Reshaping a minibinder against a bacterial pyruvate/ketoisovalerate oxidoreductase

The binder covered a patch of a bacterial pyruvate/ketoisovalerate oxidoreductase where methionines and aromatic side chains lie beside an exposed strand edge, with charged residues at the rim. All structures and binding outcomes described here were computed, and none was measured.

Target sequence: MAYHSVIAAGFGGQGVMLFGQILSMAAMFDGKFTTWLPSFGPEMRGGTANCTIIISDDYIASPVVDEPSEVVAFNLPSMIKFEKTLKENGILIINSSVIDKRPHREDIKIIKIPANSIADELGNIKVSNMVMLGAYLKATKAVSFKSVEKALQERLTGKKNEMININLEAIKAGMKEVVK

Starting binder, 74 residues: MTWKEIFQEVDKMSDEERQAAAEWAKQQLEQGKANDVERYPLLNLIEMVEAGASTEAWEEMIEFADDLDRLLAQ

Predicted starting complex, target first:
């Protein structure tokens, strides 16, 4: 029985909310229980934005996550804040294009993804969030790639195929970046 | 009423009215109405009211509720 509790966090404009929305929608297409909860506390206003995603084979009693199994950090302040919250043996995924500090936790798996560089090589820096999603998918297998594709198509309804395709290529690139 | 409309209306409510909406959502869950897809927005409504979610969080949820409404219509 799979259970994933994920905090994705960064600055506004880094696509943190879309990351979580696509992940939650993909979980729905895979027939899993899921929540997506946006959060902007007073300490988060103007600095960081985050969302919490739960994906479970069992009923979810609350959308609140105190000790996530995974943290996806889009910037340094988010890594510093949410690294502390990870459960033992959790997974921390960081955007190494903008995070040059070593995480302090020694009891977690750390995955460094140069998401901005990869997105830039694909020709659109705005898809760095999808590179991060690709890394998440490879690391956890929380949802199927097929369902992520369906979620993108649904979320980007009315957009040109080029926009959908670049997001899918970014996800694939992130998946390739994660070994094993 | 669509989920987008529900979140929009609760966002406009006073604190007391929001609490009543959260109690309504809890009752829907207790009555076993929440299938997989309907549980999600009910859980979110409860938490966003009880935690005192920011204006930005309400705006983000309203936008996503539009997507949920489309998925439920399928």
């Amino acid at each position: 029985m799979a259970y994933h509790s994920v905090i994705a966090a960064g600055f506004g404009g880094q696509g943190v909310m879309l990351f979580g929305q696509i992940l939650s929608m993909a979980a729905m297409f895979d027939g899993k229980f899921t929540t997506w909860l946006p959060s902007f506390g007073p300490e988060m206003r103007g600095g960081t934005a985050n969302c919490t995603i739960i994906i479970s084979d069992d009923y979810i009693a609350s959308p609140v996550v105190d000790e996530p199994s995974e943290v996806v950090a889009f910037n340094l302040p988010s890594m510093i804040k949410f690294e502390k919250t990870l459960k033992e043996n959790g997974i921390l995924i960081i955007n190494s294009s903008v995070i040059d500090k070593r995480p302090h936790r020694e009891d977690i798996k750390i995955i460094k993804i140069p998401a901005n560089s990869i997105a830039d090589e694909l020709g659109n820096i705005k898809v760095s969030n999808m590179v991060m999603l690709g890394a998440y998918l490879k690391a956890t297998k929380a949802v199927s790639f097929k369902s992520v594709e369906k979620a993108l198509q649904e979320r980007l309804t009315g957009k040109k195929n080029e926009m959908i395709n670049i997001n899918l290529e970014a996800i694939k690139a992130g998946m390739k970046e994660v070994v094993k | 009423m669509t989920w987008k409309e529900i979140f929009q209306e609760v966002d406009k409510m006073s604190d007391e009215e929001r609490q009543a909406a959260a109690e309504w959502a809890k009752q829907q869950l207790e009555q076993g109405k929440a299938n997989d897809v309907e549980r999600y927005p009910l859980l979110n409504l409860i938490e966003m009211v009880e935690a005192g979610a920011s204006t930005e969080a309400w705006e983000e949820m309203i936008e996503f509720a539009d997507d949920l409404d489309r998925l439920l219509a399928q």

The binder's third helix lay along target residues Phe33 to Leu37 and reached Tyr59 and Pro63. Its fourth helix ran from the target's Phe40 past Met25 and Trp36 to Glu154 and Arg155. Each round made swaps in the best binder so far, called the parent.

Round 1. The Ser54Met variant's affinity probably stayed level with the parent's. In a binder loop, Ser54 had only grazed the target's Phe40. Methionine made a backbone hydrogen bond to that residue and lay against target Gly41, Pro42 and Arg45. However, binder residues 47, 56 and 57 lost contacts, which may have offset the gains. The parent was kept.

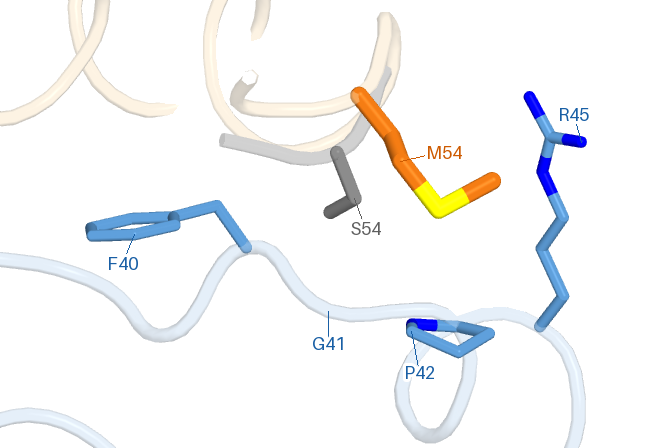
Ser54Met near target Phe40, Gly41, Pro42 and Arg45, with the old side chain gray, the new one orange and target residues blue. Only one of the repeated predictions is pictured each time, with dashes for its possible hydrogen bonds; the text counts only contacts that most of the models share.

Round 2. Together, Tyr40Phe and Met48Phe greatly boosted predicted affinity. The binder's Tyr40 had rested on target Met28, Thr34, Thr35 and Trp36, hydrogen bonding to the Trp36 backbone. Phenylalanine gave up that bond, kept the packing and added target Ser24. At binder position 48, the new ring extended methionine's contact with target Leu37 to Pro38. Nonpolar rings plausibly suited both spots, though their contributions could not be separated. This variant became the parent.

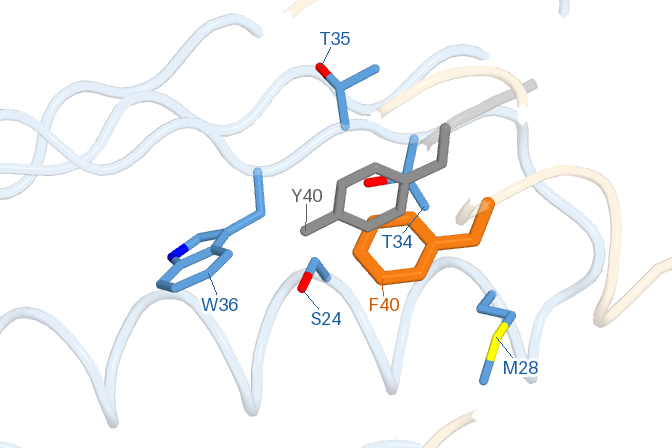
Tyr40Phe among target Ser24, Met28, Thr34, Thr35 and Trp36.

Round 3. As for Leu43Tyr, the binder ended up with weaker predicted binding. Leucine had touched target Phe33, while tyrosine also reached Thr35, Tyr59 and Ile60 and hydrogen bonded to the Ile60 backbone. The richer contacts did not explain the decline, and the swap was dropped.

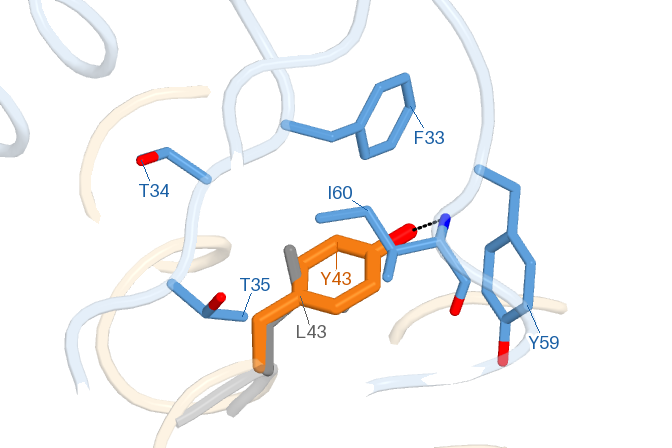
Leu43Tyr beside target Phe33, Thr35, Tyr59 and Ile60.

Round 4. With Leu29Lys and Phe64Tyr, affinity probably sank below the parent's. Binder residue 29 traded packing against target Tyr59 for a hydrogen bond to the backbone of target Ala61. Tyr64 kept the old ring's contacts with target Gln21 and Trp36 and bonded to Ser24, but lost Met25. Both swaps exchanged nonpolar contact for polar bonds, which may not have repaid the cost of shedding water. Neither was retained.

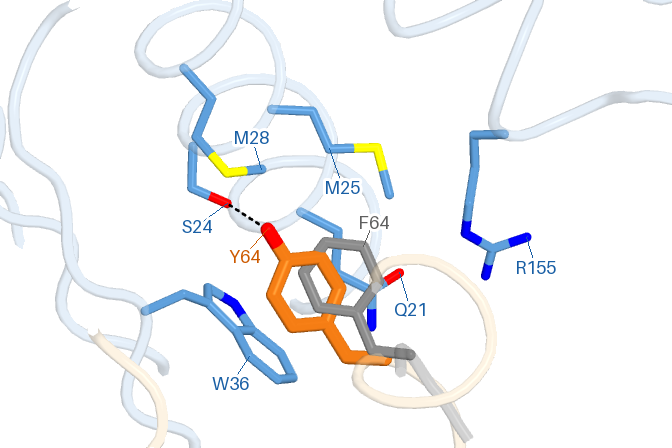
Phe64Tyr near target Gln21, Ser24, Met25 and Trp36.

Round 5. The Asp36Ser swap raised predicted affinity. Aspartate had hardly reached target Met28 and Gly31, whereas serine settled against both and hydrogen bonded to the Met28 backbone. A small, neutral hydroxyl can donate a bond to a backbone carbonyl, which a charged carboxylate cannot, and this likely helped. The swap was carried forward.

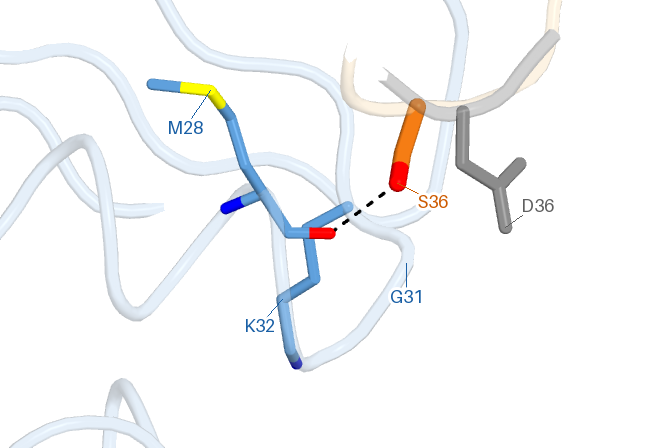
Asp36Ser next to target Met28, Gly31 and Lys32.

Round 6. Given Phe40Tyr and Asp67Glu, the binder was predicted to bind far worse. The restored tyrosine regained its bond to the target's Trp36 backbone, but the binder's Ser36 lost its hold on target Met28 and Gly31. Asp67 had formed a salt bridge with target Arg155. The longer glutamate touched Arg155 and Met25 without that bridge and came close to the like-charged Glu154. Either swap could have been responsible, and the parent stood.

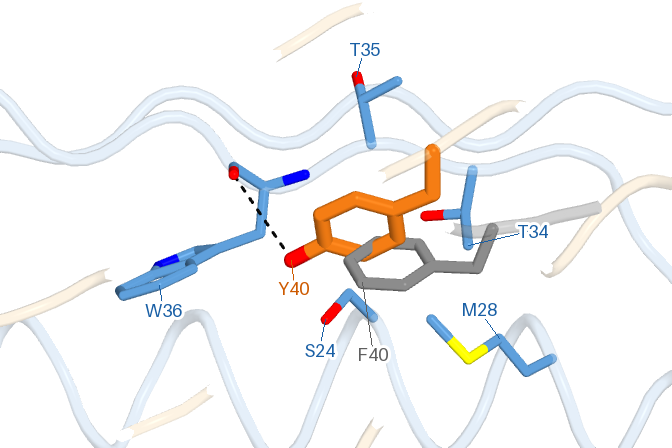
Phe40Tyr with target Ser24, Met28, Thr34, Thr35 and Trp36.

Round 7. The affinity of the Phe40Gln and Leu43Asp variant probably fell far below the parent's. In the parent, the ring at 40 had covered target Met28 and Thr34 to Trp36, and Leu43 had leaned on target Phe33 and Tyr59. The variant could not be placed reliably, so its contacts were unknown. An amide and a charge presumably made poor substitutes for this nonpolar packing, and both were discarded.

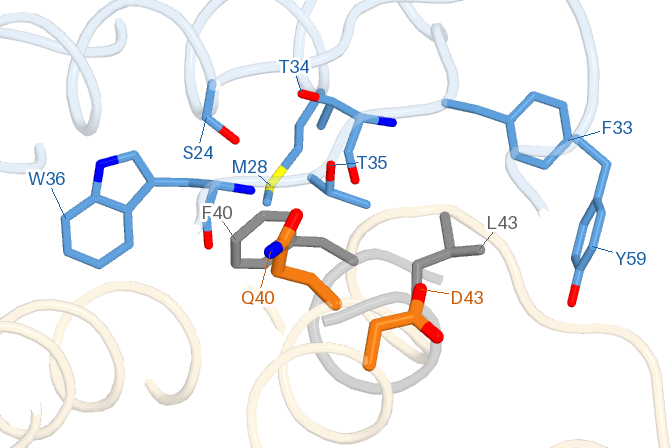
Phe40Gln and Leu43Asp, with target Met28, Phe33, Trp36 and Tyr59 among the residues drawn.

Round 8. Glu60Ala with Leu71Ile improved predicted affinity. Like the glutamate before it, Ala60 touched the target's Trp36 and Phe40, while Ile71 kept leucine's partners, target Phe29 and Glu154. Removing a charge from beside two aromatic rings may have helped, as may isoleucine's different shape, but the contacts did not distinguish these possibilities. Both swaps entered the parent.

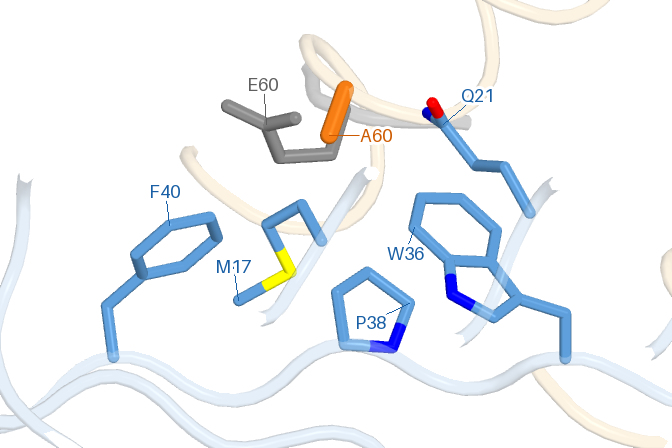
Glu60Ala near target Trp36, Pro38 and Phe40.

Round 9. As for Phe48Lys and Ile71Gln, the binder came out far weaker in the prediction. The old side chains had covered target Leu37 and Pro38 from position 48, and Phe29 and Glu154 from position 71. No trustworthy binding arrangement emerged for the variant. As in round 7, two hydrophobic contacts had been handed to polar groups, the likely source of trouble. The parent was unchanged.

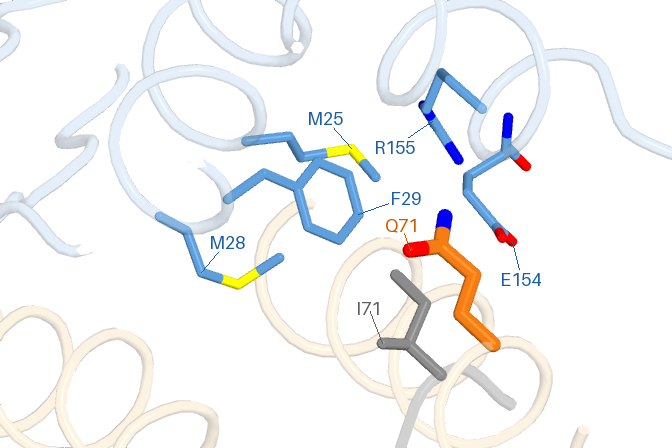
Ile71Gln, with the variant overlaid on the parent's pose, near target Met25, Phe29 and Glu154.

Round 10. The Arg39Tyr and Phe64Leu variant's affinity probably dropped far below the parent's. Tyr39 still touched target Phe33 but lacked arginine's hydrogen bond to the Gly31 backbone. Leu64 held on to target Met25 and Trp36 while losing Gln21 and Arg155, suggesting that it was too small to span the site. The loss could not be assigned to one swap, and neither was kept.

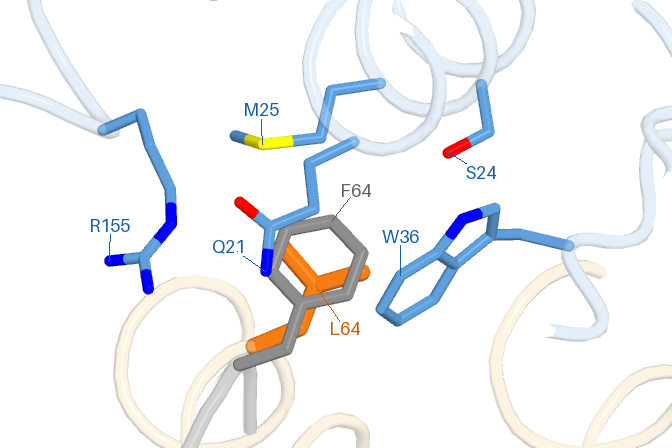
Phe64Leu among target Gln21, Met25, Trp36 and Arg155.

Round 11. Arg39Lys with Ile71Val compromised predicted affinity. Lysine preserved the charge, yet lost the bond to target Gly31 and only brushed Phe33. The binder's nearby Ser36 also lost its bond to target Met28. Val71 met the same target residues as isoleucine, Phe29 and Glu154, with one carbon fewer. Arginine's flat, hydrogen-bonding tip may have mattered more than its charge, although valine could also have contributed. Both were set aside.

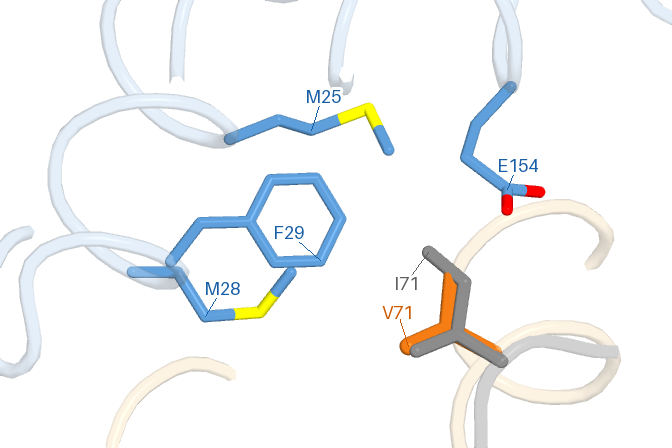
Ile71Val beside target Met25, Met28, Phe29 and Glu154.

Round 12. With Gln31Lys and Glu47Ala, the binder ended up binding better in the model. Binder position 31 made no lasting target contact in either form. Glu47 had lain against target Thr35, Leu37 and Pro63. Alanine kept Thr35 and Pro63, and the binder's Ala51 took over the Leu37 contact. Clearing a carboxylate from this largely nonpolar patch seemed the likelier cause, though it was not tested alone. The pair joined the parent.

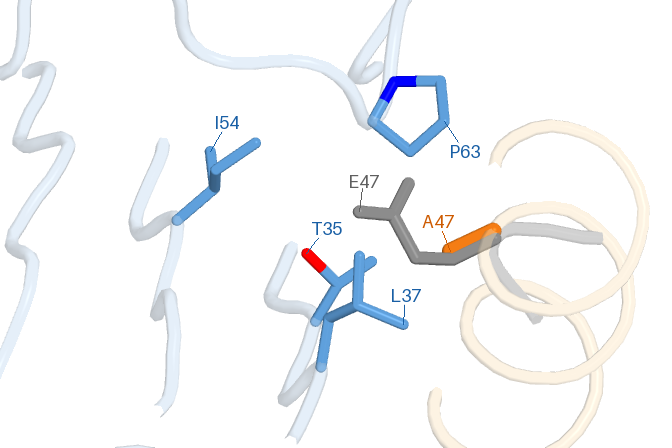
Glu47Ala near target Thr35, Leu37 and Pro63.

Round 13. Affinity with Asn44Gln and Phe64Trp probably matched the parent's. Gln44 preserved asparagine's hydrogen bond to the target's Trp36 backbone and added packing on that residue. Trp64 touched target Gln21, Met25, Trp36 and Arg155, just as phenylalanine had. The site apparently had room for a larger ring, but the pair brought no clear gain and was not adopted.

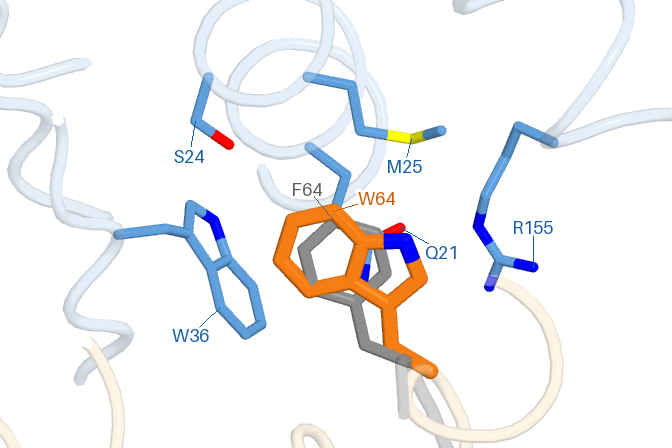
Phe64Trp among target Gln21, Met25, Trp36 and Arg155.

Round 14. The Glu9Arg and Lys26Arg swaps spared predicted affinity. Binder position 9, in the first helix, stayed clear of the target. Lys26, in the second, had only skimmed target Tyr59, and arginine found no steady partner. Both probably lay too far out to matter, and the parent remained.

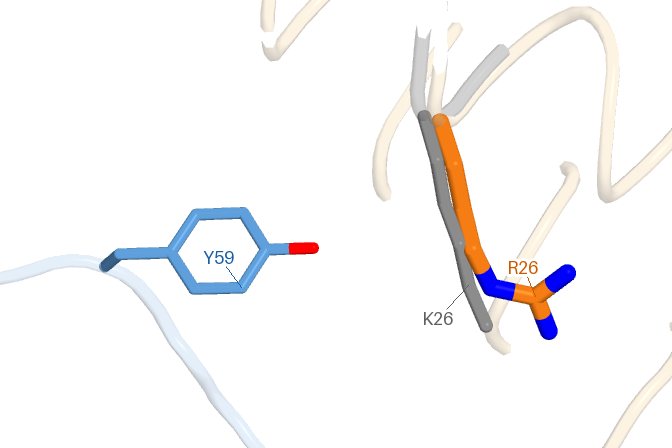
Lys26Arg shown with target Tyr59.

Round 15. As for Lys26Arg with Asn44Thr, the binder was expected to bind about as well as before. Arg26 again made no lasting contact, and Thr44 maintained the hydrogen bond to the target's Trp36 backbone. Asparagine, glutamine and threonine had all made this bond, suggesting some freedom in the choice of polar side chain. The parent was retained.

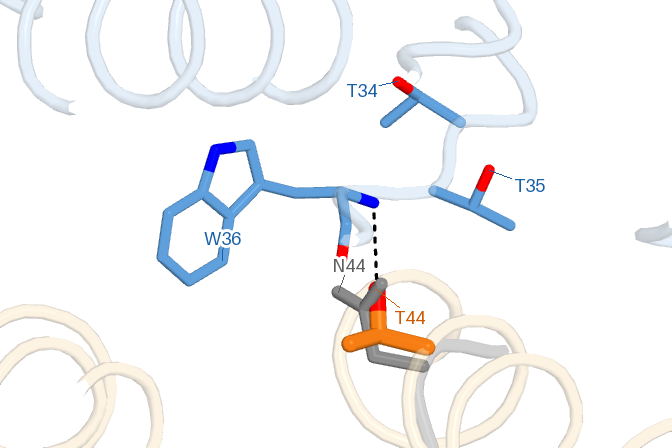
Asn44Thr alongside target Thr34, Thr35 and Trp36.

The best design was the one from round 12. It carried Gln31Lys, Asp36Ser, Tyr40Phe, Glu47Ala, Met48Phe, Glu60Ala and Leu71Ile, and was predicted to bind far better than the starting binder, with a confidently modelled interface.

Final sequence: MTWKEIFQEVDKMSDEERQAAAEWAKQQLEKGKANSVERFPLLNLIAFVEAGASTEAWEAMIEFADDLDRILAQ

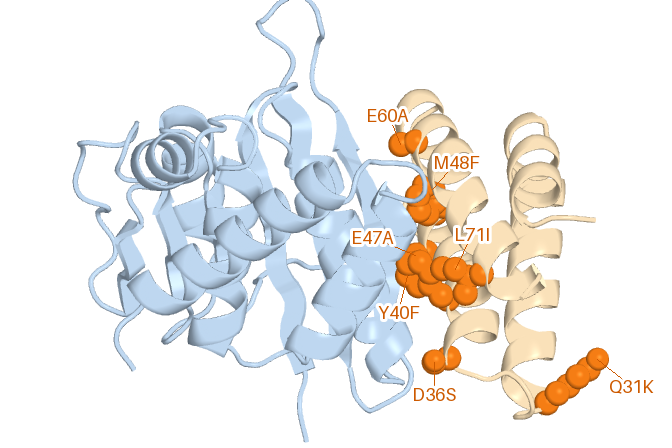
The final complex, with the target pale blue, the binder pale orange and side chains that differ from the start as orange spheres.

Since most swaps came in pairs, many individual preferences remained inferences. The predictions favored a hydrophobic center, with binder phenylalanines at 40 over target Met28, Thr34 and Thr35, at 48 over Leu37 and Pro38, and at 64 over Met25 and Trp36, where tryptophan was also tolerated. Leucine at 43 suited target Phe33 and Tyr59, and isoleucine at 71 suited Phe29. Around this center, the favored binder offered hydrogen bonds to the target's backbone from Ser36, Arg39 and a neutral polar residue at 44, while its Glu63 and Asp67 paired with target Arg155 and its Arg70 with Glu154.

The changes to avoid, by these predictions, were polar or charged replacements at binder positions 40, 48 and 71, tyrosine or aspartate at 43, tyrosine or leucine at 64, loss of Arg39, and lengthening Asp67 toward the target's Glu154. Where acidic side chains faced uncharged target surface, at binder positions 36, 47 and 60, the predictions favored small neutral residues instead.